# Mutating a nanobody against a Weissella ArsR-type protein

Target, an HTH arsR-type domain-containing protein from Weissella: MGDKMAQEQALLQAVAGFYKVLGNESRLAILHYMVMHPGPVYVSELVAQTGIAQPTVSKHLAILYQNHVVTRETSGNRVYYEIYDQHLKQTLEATFTHLEHMDISN

Starting nanobody: EVQLVESGGGLVQAGGSLRLSCAASGFTTKPYVMDWYRQAPGKQRVVVASILSDGTLLYSNSVKGRFTISRDNAKNTVYLQMNSLKPEDTAVYYCAALLFDGSLGDMFQYWGQGTQVTVSS

Structure prediction before any mutation:
Amino acid sequence: MGDKMAQEQALLQAVAGFYKVLGNESRLAILHYMVMHPGPVYVSELVAQTGIAQPTVSKHLAILYQNHVVTRETSGNRVYYEIYDQHLKQTLEATFTHLEHMDISN
Amino acid sequence: EVQLVESGGGLVQAGGSLRLSCAASGFTTKPYVMDWYRQAPGKQRVVVASILSDGTLLYSNSVKGRFTISRDNAKNTVYLQMNSLKPEDTAVYYCAALLFDGSLGDMFQYWGQGTQVTVSS
């Protein structure tokens, strides 16, 4: 069994799992807001701006944090979030931009 | 005053098991998330397991299938059952909670003091 094939299979499983994490409309609404508003983002801000109820926002942020999609840090003990790194921010931006140019109403 | 107190750490041989407990007190509302973190020597503190208010369980890939997080709401206690322990699991383990503060309208994180887990080869 070739080591290259085993490493490629593991990578594909990881990438597939990553996209399953992103494949939720509420999580994407949260991520879309965060991409458009770089810097620290608080739960209260997400609730106000997305219209998603606080328990749902908190649940999705926990899932995103566990899966390395967002960071979770504190100022004092008040929690804020950011997109995990610049590569992910660029990937999300590209995805949103690509689909904005397409007719998705069909 | 929110307080989280971990216990159950210690020295164990590889392949062994430990059960950590996190006794929580001072909560005026139920936490949205209860977490276990660990910090290995020279490394950053990382989350390894979470239990959400709706019972959803989340695990890091490094502990999936070996660690189990659970909660006893009657005792306000969260547990981490750690099986098939490896030397790489050696770390200080911290309990953490994410609570909503209605007066500030935002989420706040609280930490325990940590409990040492050492896995010898």
């Amino acid at each position: 069994m070739g080591d290259k094939m085993a490493q490629e299979q593991a990578l594909l499983q990881a990438v597939a799992g990553f996209y399953k994490v992103l494949g939720n409309e509420s999580r994407l609404a949260i991520l879309h807001y965060m991409v458009m508003h770089p810097g620290p983002v608080y739960v209260s801000e997400l609730v106000a701006q997305t219209g998603i109820a606080q328990p749902t926002v908190s649940k999705h942020l926990a899932i995103l944090y566990q899966n390395h999609v967002v960071t979770r840090e504190t100022s004092g003990n008040r929690v804020y979030y950011e997109i995990y790194d610049q590569h992910l921010k660029q990937t999300l931006e590209a995805t949103f931009t690509h689909l904005e140019h397409m007719d998705i109403s069909n | 005053e929110v307080q989280l107190v971990e216990s159950g750490g210690g020295l164990v041989q590889a392949g062994g098991s430990l059960r950590l407990s996190c006794a929580a007190s001072g909560f005026t509302t139920k936490p949205y998330v209860m977490d276990w973190y660990r910090q290995a020597p020279g490394k950053q503190r990382v989350v390894v397991a979470s239990i959400l208010s709706d019972g959803t369980l989340l695990y890091s890939n490094s502990v999936k299938g070996r660690f189990t997080i659970s909660r006893d709401n009657a005792k306000n206690t969260v547990y981490l059952q750690m099986n098939s322990l490896k030397p790489e699991d050696t770390a200080v383990y911290y309990c953490a909670a994410l609570l909503f503060d209605g007066s500030l309208g935002d989420m706040f994180q609280y930490w325990g003091q940590g409990t040492q887990v050492t896995v010898s080869s």

The site combines the target's helical residues V43, S44 and a stretch from Q54 to Q66 with strand and loop residues from R72 to Y81. Numbering is sequential along each chain and follows no antibody scheme.

All structures and binding outcomes here are computed predictions, not measurements. Each step mutates the working design, the best nanobody so far, and is compared with it. Mutations are carried forward only where stated.

## Step 1: F100T/Q109N

Problem: What happens when two CDR3 side chains shrink?

Solution: Predicted affinity decreases sharply. T100 only grazes target Q54, where F100 rested, and N109 trades a backbone hydrogen bond with target N77 for contact with target V79. Neighbouring contacts also shift, and neither mutation can be blamed alone.

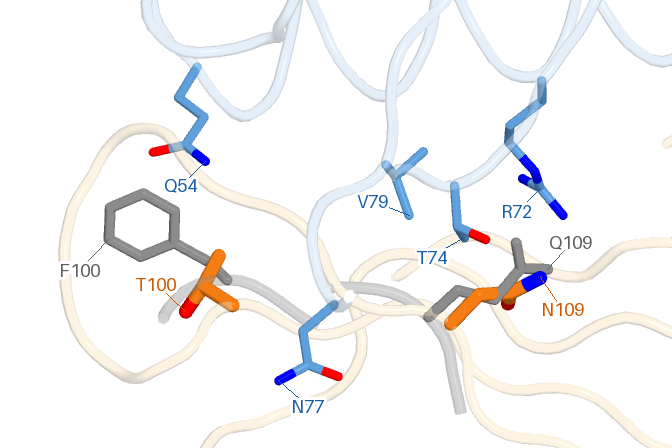
F100T/Q109N near target Q54, N77 and V79, with old side chains gray, new ones orange and target residues blue. Throughout, dashed lines are the polar contacts of just the one model drawn; the text counts only contacts that most of the models share.

## Step 2: L98Y/Y110L

Problem: Can a leucine and a tyrosine trade places in CDR3?

Solution: There is a large decrease in predicted affinity. L98 lay against target R72, whereas Y98 meets target V79 and hydrogen-bonds to target Y81. Position 110 loses its faint contact with target N77. An added hydrogen bond does not guarantee a better design.

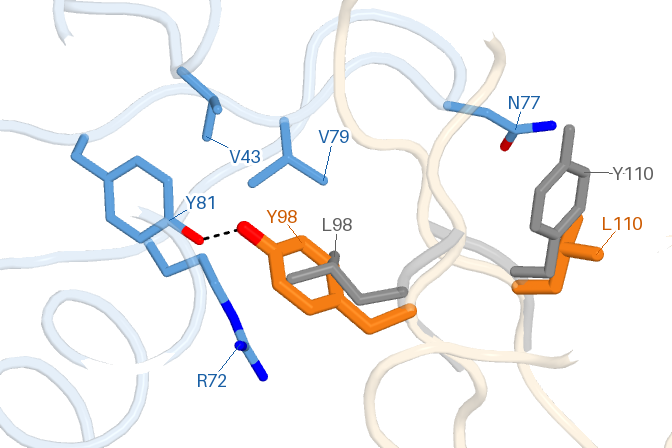
L98Y/Y110L with target R72, N77, V79 and Y81.

## Step 3: S50W/F100Y

Problem: What follows from adding bulk in CDR2 and a hydroxyl in CDR3?

Solution: Predicted affinity decreases greatly, and the nanobody cannot be placed reliably. S50 just reached target Q66, so tryptophan may crowd the interface there, although F100Y could also contribute.

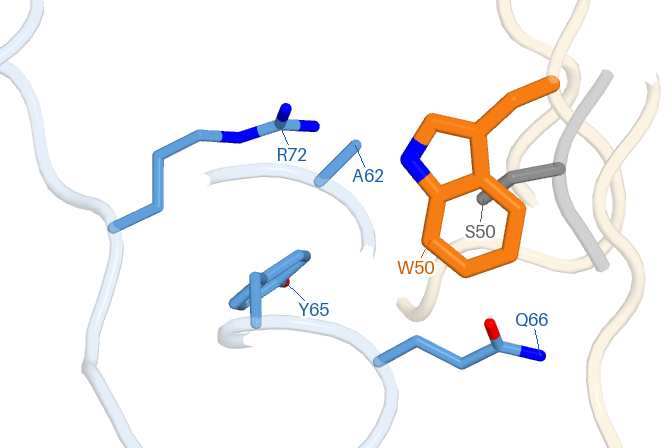
S50W with target A62, Y65, Q66 and R72.

## Step 4: D54S

Problem: Does removing a negative charge from CDR2 matter?

Solution: Predicted affinity decreases. D54 formed a salt bridge with target K59, while the short, neutral serine finds no lasting partner. The lost charge pair is the likely cause.

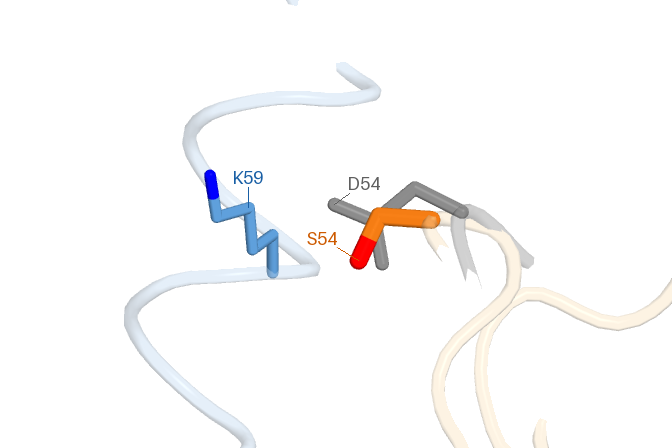
D54S beside target K59.

## Step 5: F100W

Problem: How does a larger aromatic side chain fare in CDR3?

Solution: Predicted affinity increases, and F100W joins the working design. Phenylalanine touched only target Q54, but tryptophan also reaches target V43 and S44. Its broader ring system probably covers this helical surface more fully.

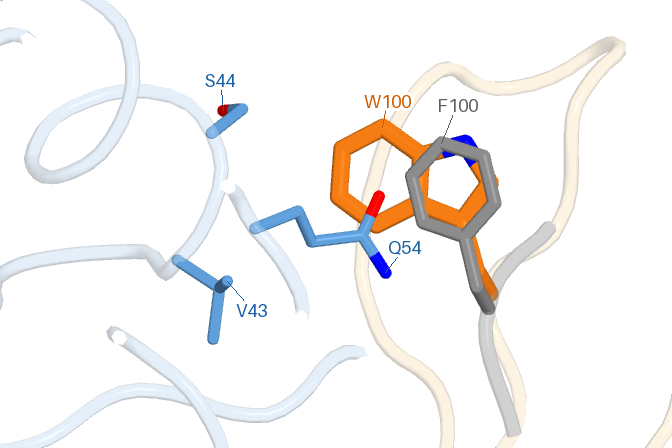
F100W with target V43, S44 and Q54.

## Step 6: D54K/Y59F

Problem: What if CDR2 reverses a charge and drops a hydroxyl?

Solution: Predicted affinity decreases steeply, leaving no trustworthy arrangement of the complex. Previously, D54 paired with target K59 and the Y59 backbone bonded to target Q66. Repulsion between the lysines is plausible, but this step does not isolate it.

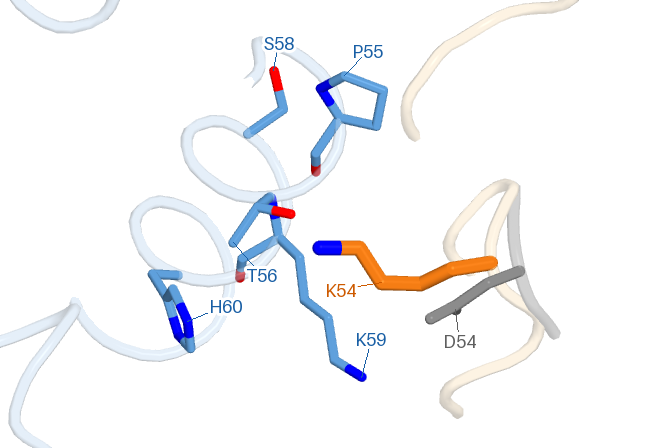
D54K, laid onto the earlier design's pose, near target S58, K59 and H60.

## Step 7: W100T

Problem: Can a small polar residue replace the CDR3 tryptophan?

Solution: The swap decreases predicted affinity. Threonine hydrogen-bonds to target Q54, as does the backbone of binder G105, but the ring's packing against target V43, S44 and Q54 is gone. Broad coverage seems to be worth more here than these polar contacts.

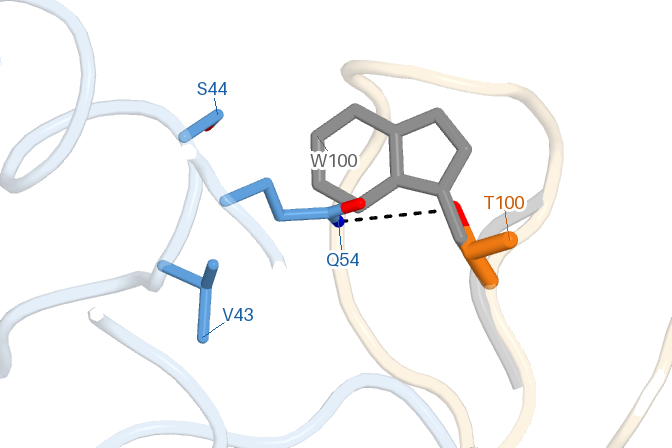
W100T with target V43, S44 and Q54.

## Step 8: Y32H/L99V

Problem: What do a smaller ring in CDR1 and a shorter branch in CDR3 do?

Solution: Together they increase predicted affinity, and both are kept. Like Y32 in the working design, H32 hydrogen-bonds to target Q54 and lies against target Q54 and S58, but it leaves target P55. Neither residue at 99 contacts the target consistently. The contacts do not explain the gain.

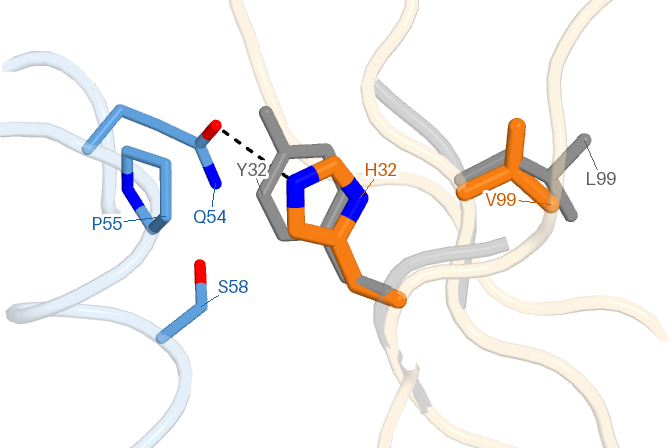
Y32H/L99V with target Q54, P55 and S58.

## Step 9: Q109H

Problem: How does histidine compare with glutamine late in CDR3?

Solution: Predicted affinity decreases. H109 keeps the backbone hydrogen bond with target N77 and the contact with target T74, and adds one with target V79. Nothing in these contacts accounts for the loss.

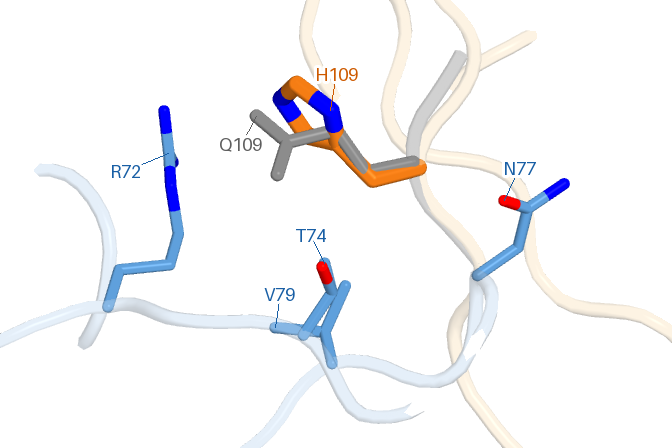
Q109H with target T74, N77 and V79.

## Step 10: K30I

Problem: What if a CDR1 lysine becomes hydrophobic?

Solution: Predicted affinity is about the same. Neither side chain engages the target steadily, which probably explains the indifference.

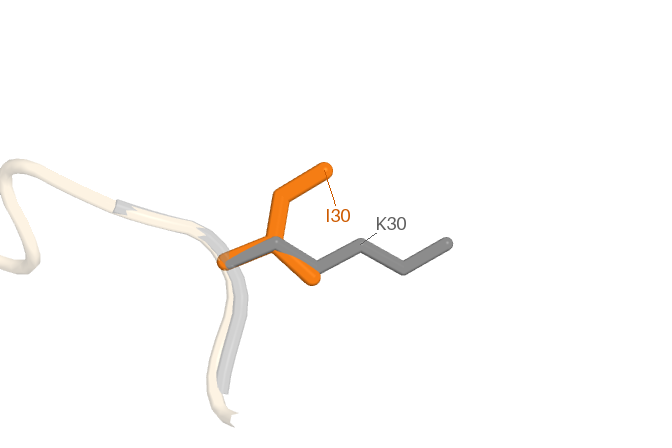
K30I, with no target residue close enough to draw.

## Step 11: L52E

Problem: What comes of replacing a CDR2 leucine with an acid?

Solution: The result is a decrease in predicted affinity. L52 nestled against target K59 and A62, while E52 instead hydrogen-bonds to target Q66. Binder H32 and Y37 also lose their hydrogen bonds to target Q54 and Y65, respectively. Alanine's methyl group and lysine's carbon chain probably suit a nonpolar partner better.

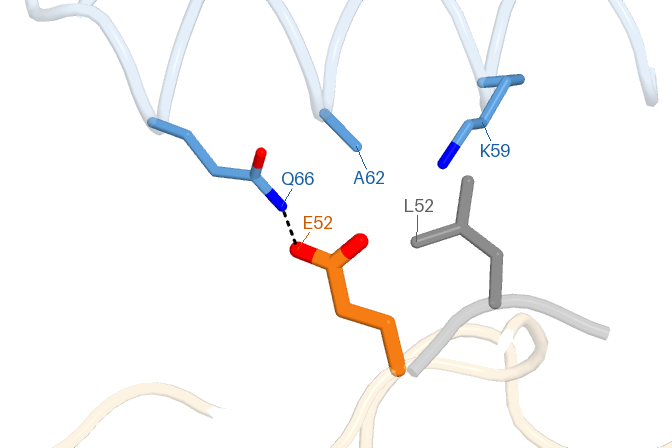
L52E with target K59, A62 and Q66.

## Step 12: Q109A

Problem: What happens when this CDR3 side chain is cut to a methyl group?

Solution: Predicted affinity holds roughly steady. Contact with target T74 disappears, but the backbone hydrogen bond with target N77 survives. The glutamine side chain apparently contributes little.

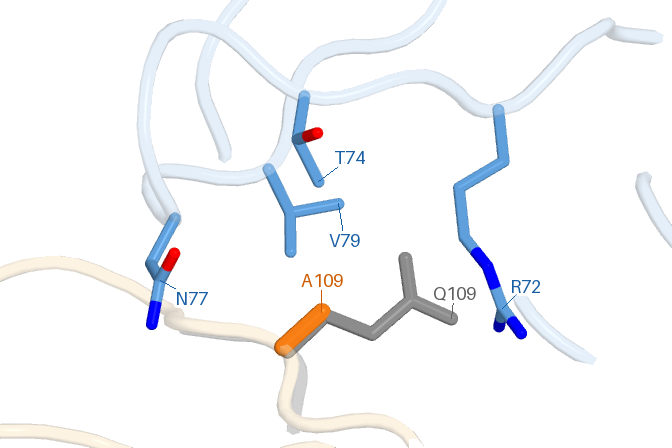
Q109A with target T74, N77 and V79.

## Step 13: L98D

Problem: How does a short acid fare in place of a CDR3 leucine?

Solution: Predicted affinity decreases. D98 replaces packing against target R72 with a salt bridge. However, binder D35 loses its own bridge to that arginine, and binder Y37 loses hydrogen bonds to target Y65 and R72. The new pair seems to disrupt a more valuable network.

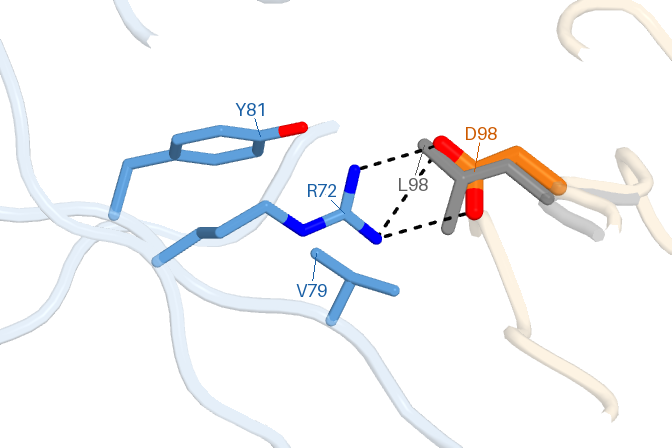
L98D with target R72, V79 and Y81.

## Step 14: H32D/G102T

Problem: What results from an acid in CDR1 plus a threonine in CDR3?

Solution: Predicted affinity increases, and both mutations enter the working design. D32 retains the hydrogen bond to target Q54 and the contact with target S58, though it no longer packs against that glutamine. Position 102 has no stable target contact before or after. The source of the gain is unclear, and neither mutation can claim it alone.

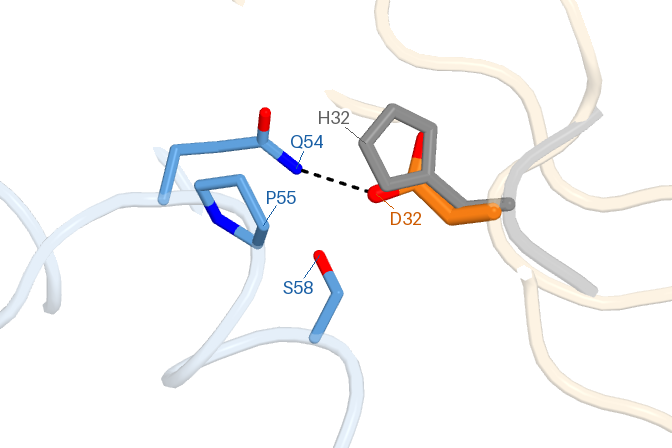
H32D with target Q54, P55 and S58.

## Step 15: Q109M

Problem: Can methionine stand in for the CDR3 glutamine?

Solution: Predicted affinity is essentially unchanged. Similarly long and flexible, methionine preserves both the contact with target T74 and the backbone bond with target N77. The side-chain amide again appears dispensable.

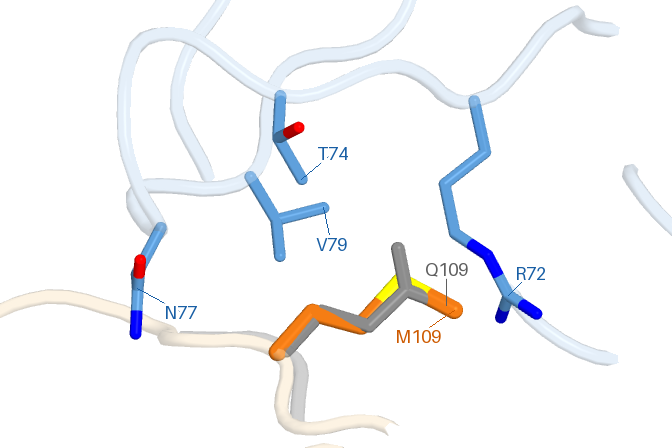
Q109M with target T74, N77 and V79.

## Step 16: L98E

Problem: What does a longer acid do at CDR3 position 98?

Solution: It leaves predicted affinity about level. E98 lies against target R72 as leucine did and adds a salt bridge, without displacing binder D35 or Y37. Its extra reach may avoid the disruption seen with aspartate, but the charge brings no clear benefit.

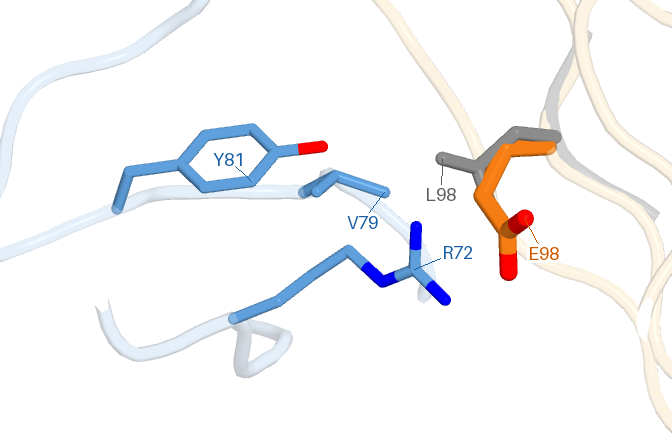
L98E with target R72, V79 and Y81.

## Step 17: D35G/D106T

Problem: What if CDR1 and CDR3 each give up an aspartate?

Solution: Predicted affinity decreases sharply, and the nanobody's placement becomes uncertain. D35 had bridged to target R72, while D106 bridged to target R78 and hydrogen-bonded to target V43 and S44. Removing both probably strips away key anchors, though their separate shares are unknown.

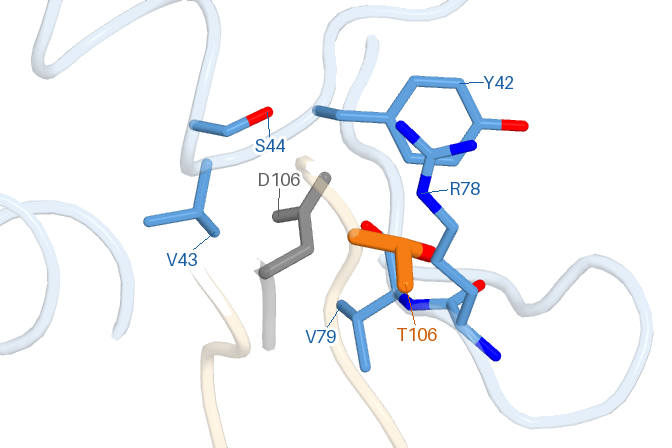
D106T, laid onto the earlier design's pose, near target V43, S44 and R78.

## Step 18: D106Q/Y110T

Problem: How does CDR3 respond to an amide at 106 and a threonine at 110?

Solution: The pair decreases predicted affinity. Q106 still touches target R78 but lacks the salt bridge and the hydrogen bonds to target V43 and S44. T110 loses a marginal contact with target N77. The contacts point to position 106, without isolating it.

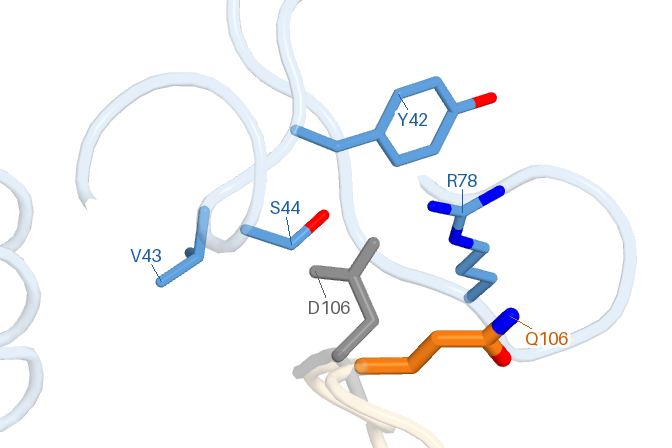
D106Q with target V43, S44 and R78.

## Step 19: Y59F/D106N

Problem: What do two shape-preserving mutations in CDR2 and CDR3 do?

Solution: Predicted affinity decreases. F59 loses the backbone hydrogen bond to target Q66. N106 hydrogen-bonds to target R78 in place of the salt bridge and lets go of target V43 and S44, although the binder's G105 backbone picks up that serine. Charge at 106 probably matters, but Y59F may share the cost.

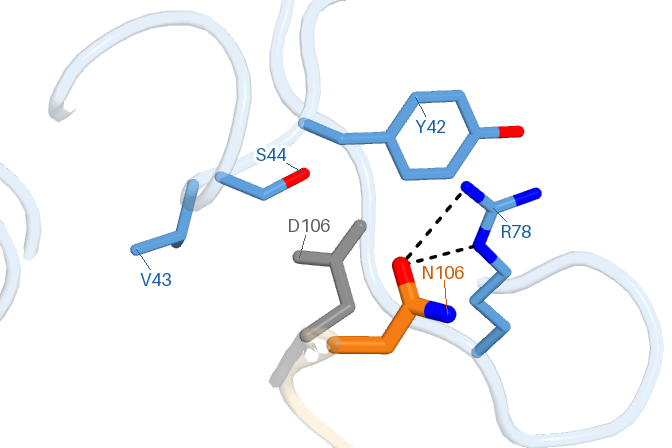
D106N with target V43, S44 and R78.

## The resulting design

The best design comes from step 14 and carries Y32D/L99V/F100W/G102T relative to the start. Its predicted affinity is much higher, and its interface is modelled with confidence.

Final nanobody: EVQLVESGGGLVQAGGSLRLSCAASGFTTKPDVMDWYRQAPGKQRVVVASILSDGTLLYSNSVKGRFTISRDNAKNTVYLQMNSLKPEDTAVYYCAALVWDTSLGDMFQYWGQGTQVTVSS

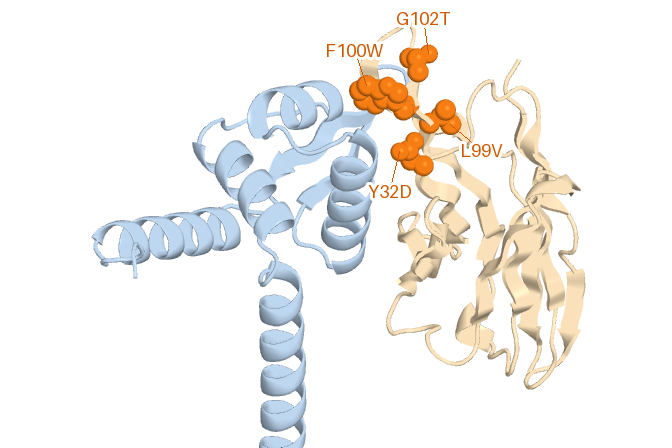
The final complex, with the target pale blue, the binder pale orange and side chains that differ from the start as orange spheres.

## What this target wants from a binder

The predictions favor acids facing the target's basic residues: binder D35, D54 and D106 pair with target R72, K59 and R78, respectively. D106 also bonds to the backbone of target V43 and S44. Of these acids, only D54 is tested alone.

They also favor a broad aromatic at binder position 100, over target V43, S44 and Q54, and a nonpolar residue at 52, against target K59 and A62. Framework Y37 hydrogen-bonds to target Y65 and R72, binder L58 covers target A62, I63 and Q66, and the backbones of binder M107 and Q109 pair with target V79 and N77. Smaller polar residues at binder position 32 accompany gains, though always alongside another mutation.

Binder position 30 tolerates isoleucine, 98 glutamate, and 109 alanine or methionine. The predictions argue against removing the anchoring acids, and against threonine at 100, glutamate at 52, aspartate at 98 or histidine at 109. Bulky aromatics at 50 and 98 are suspect, but only from paired mutations. Any new polar contact should be weighed against the packing and bonds it displaces.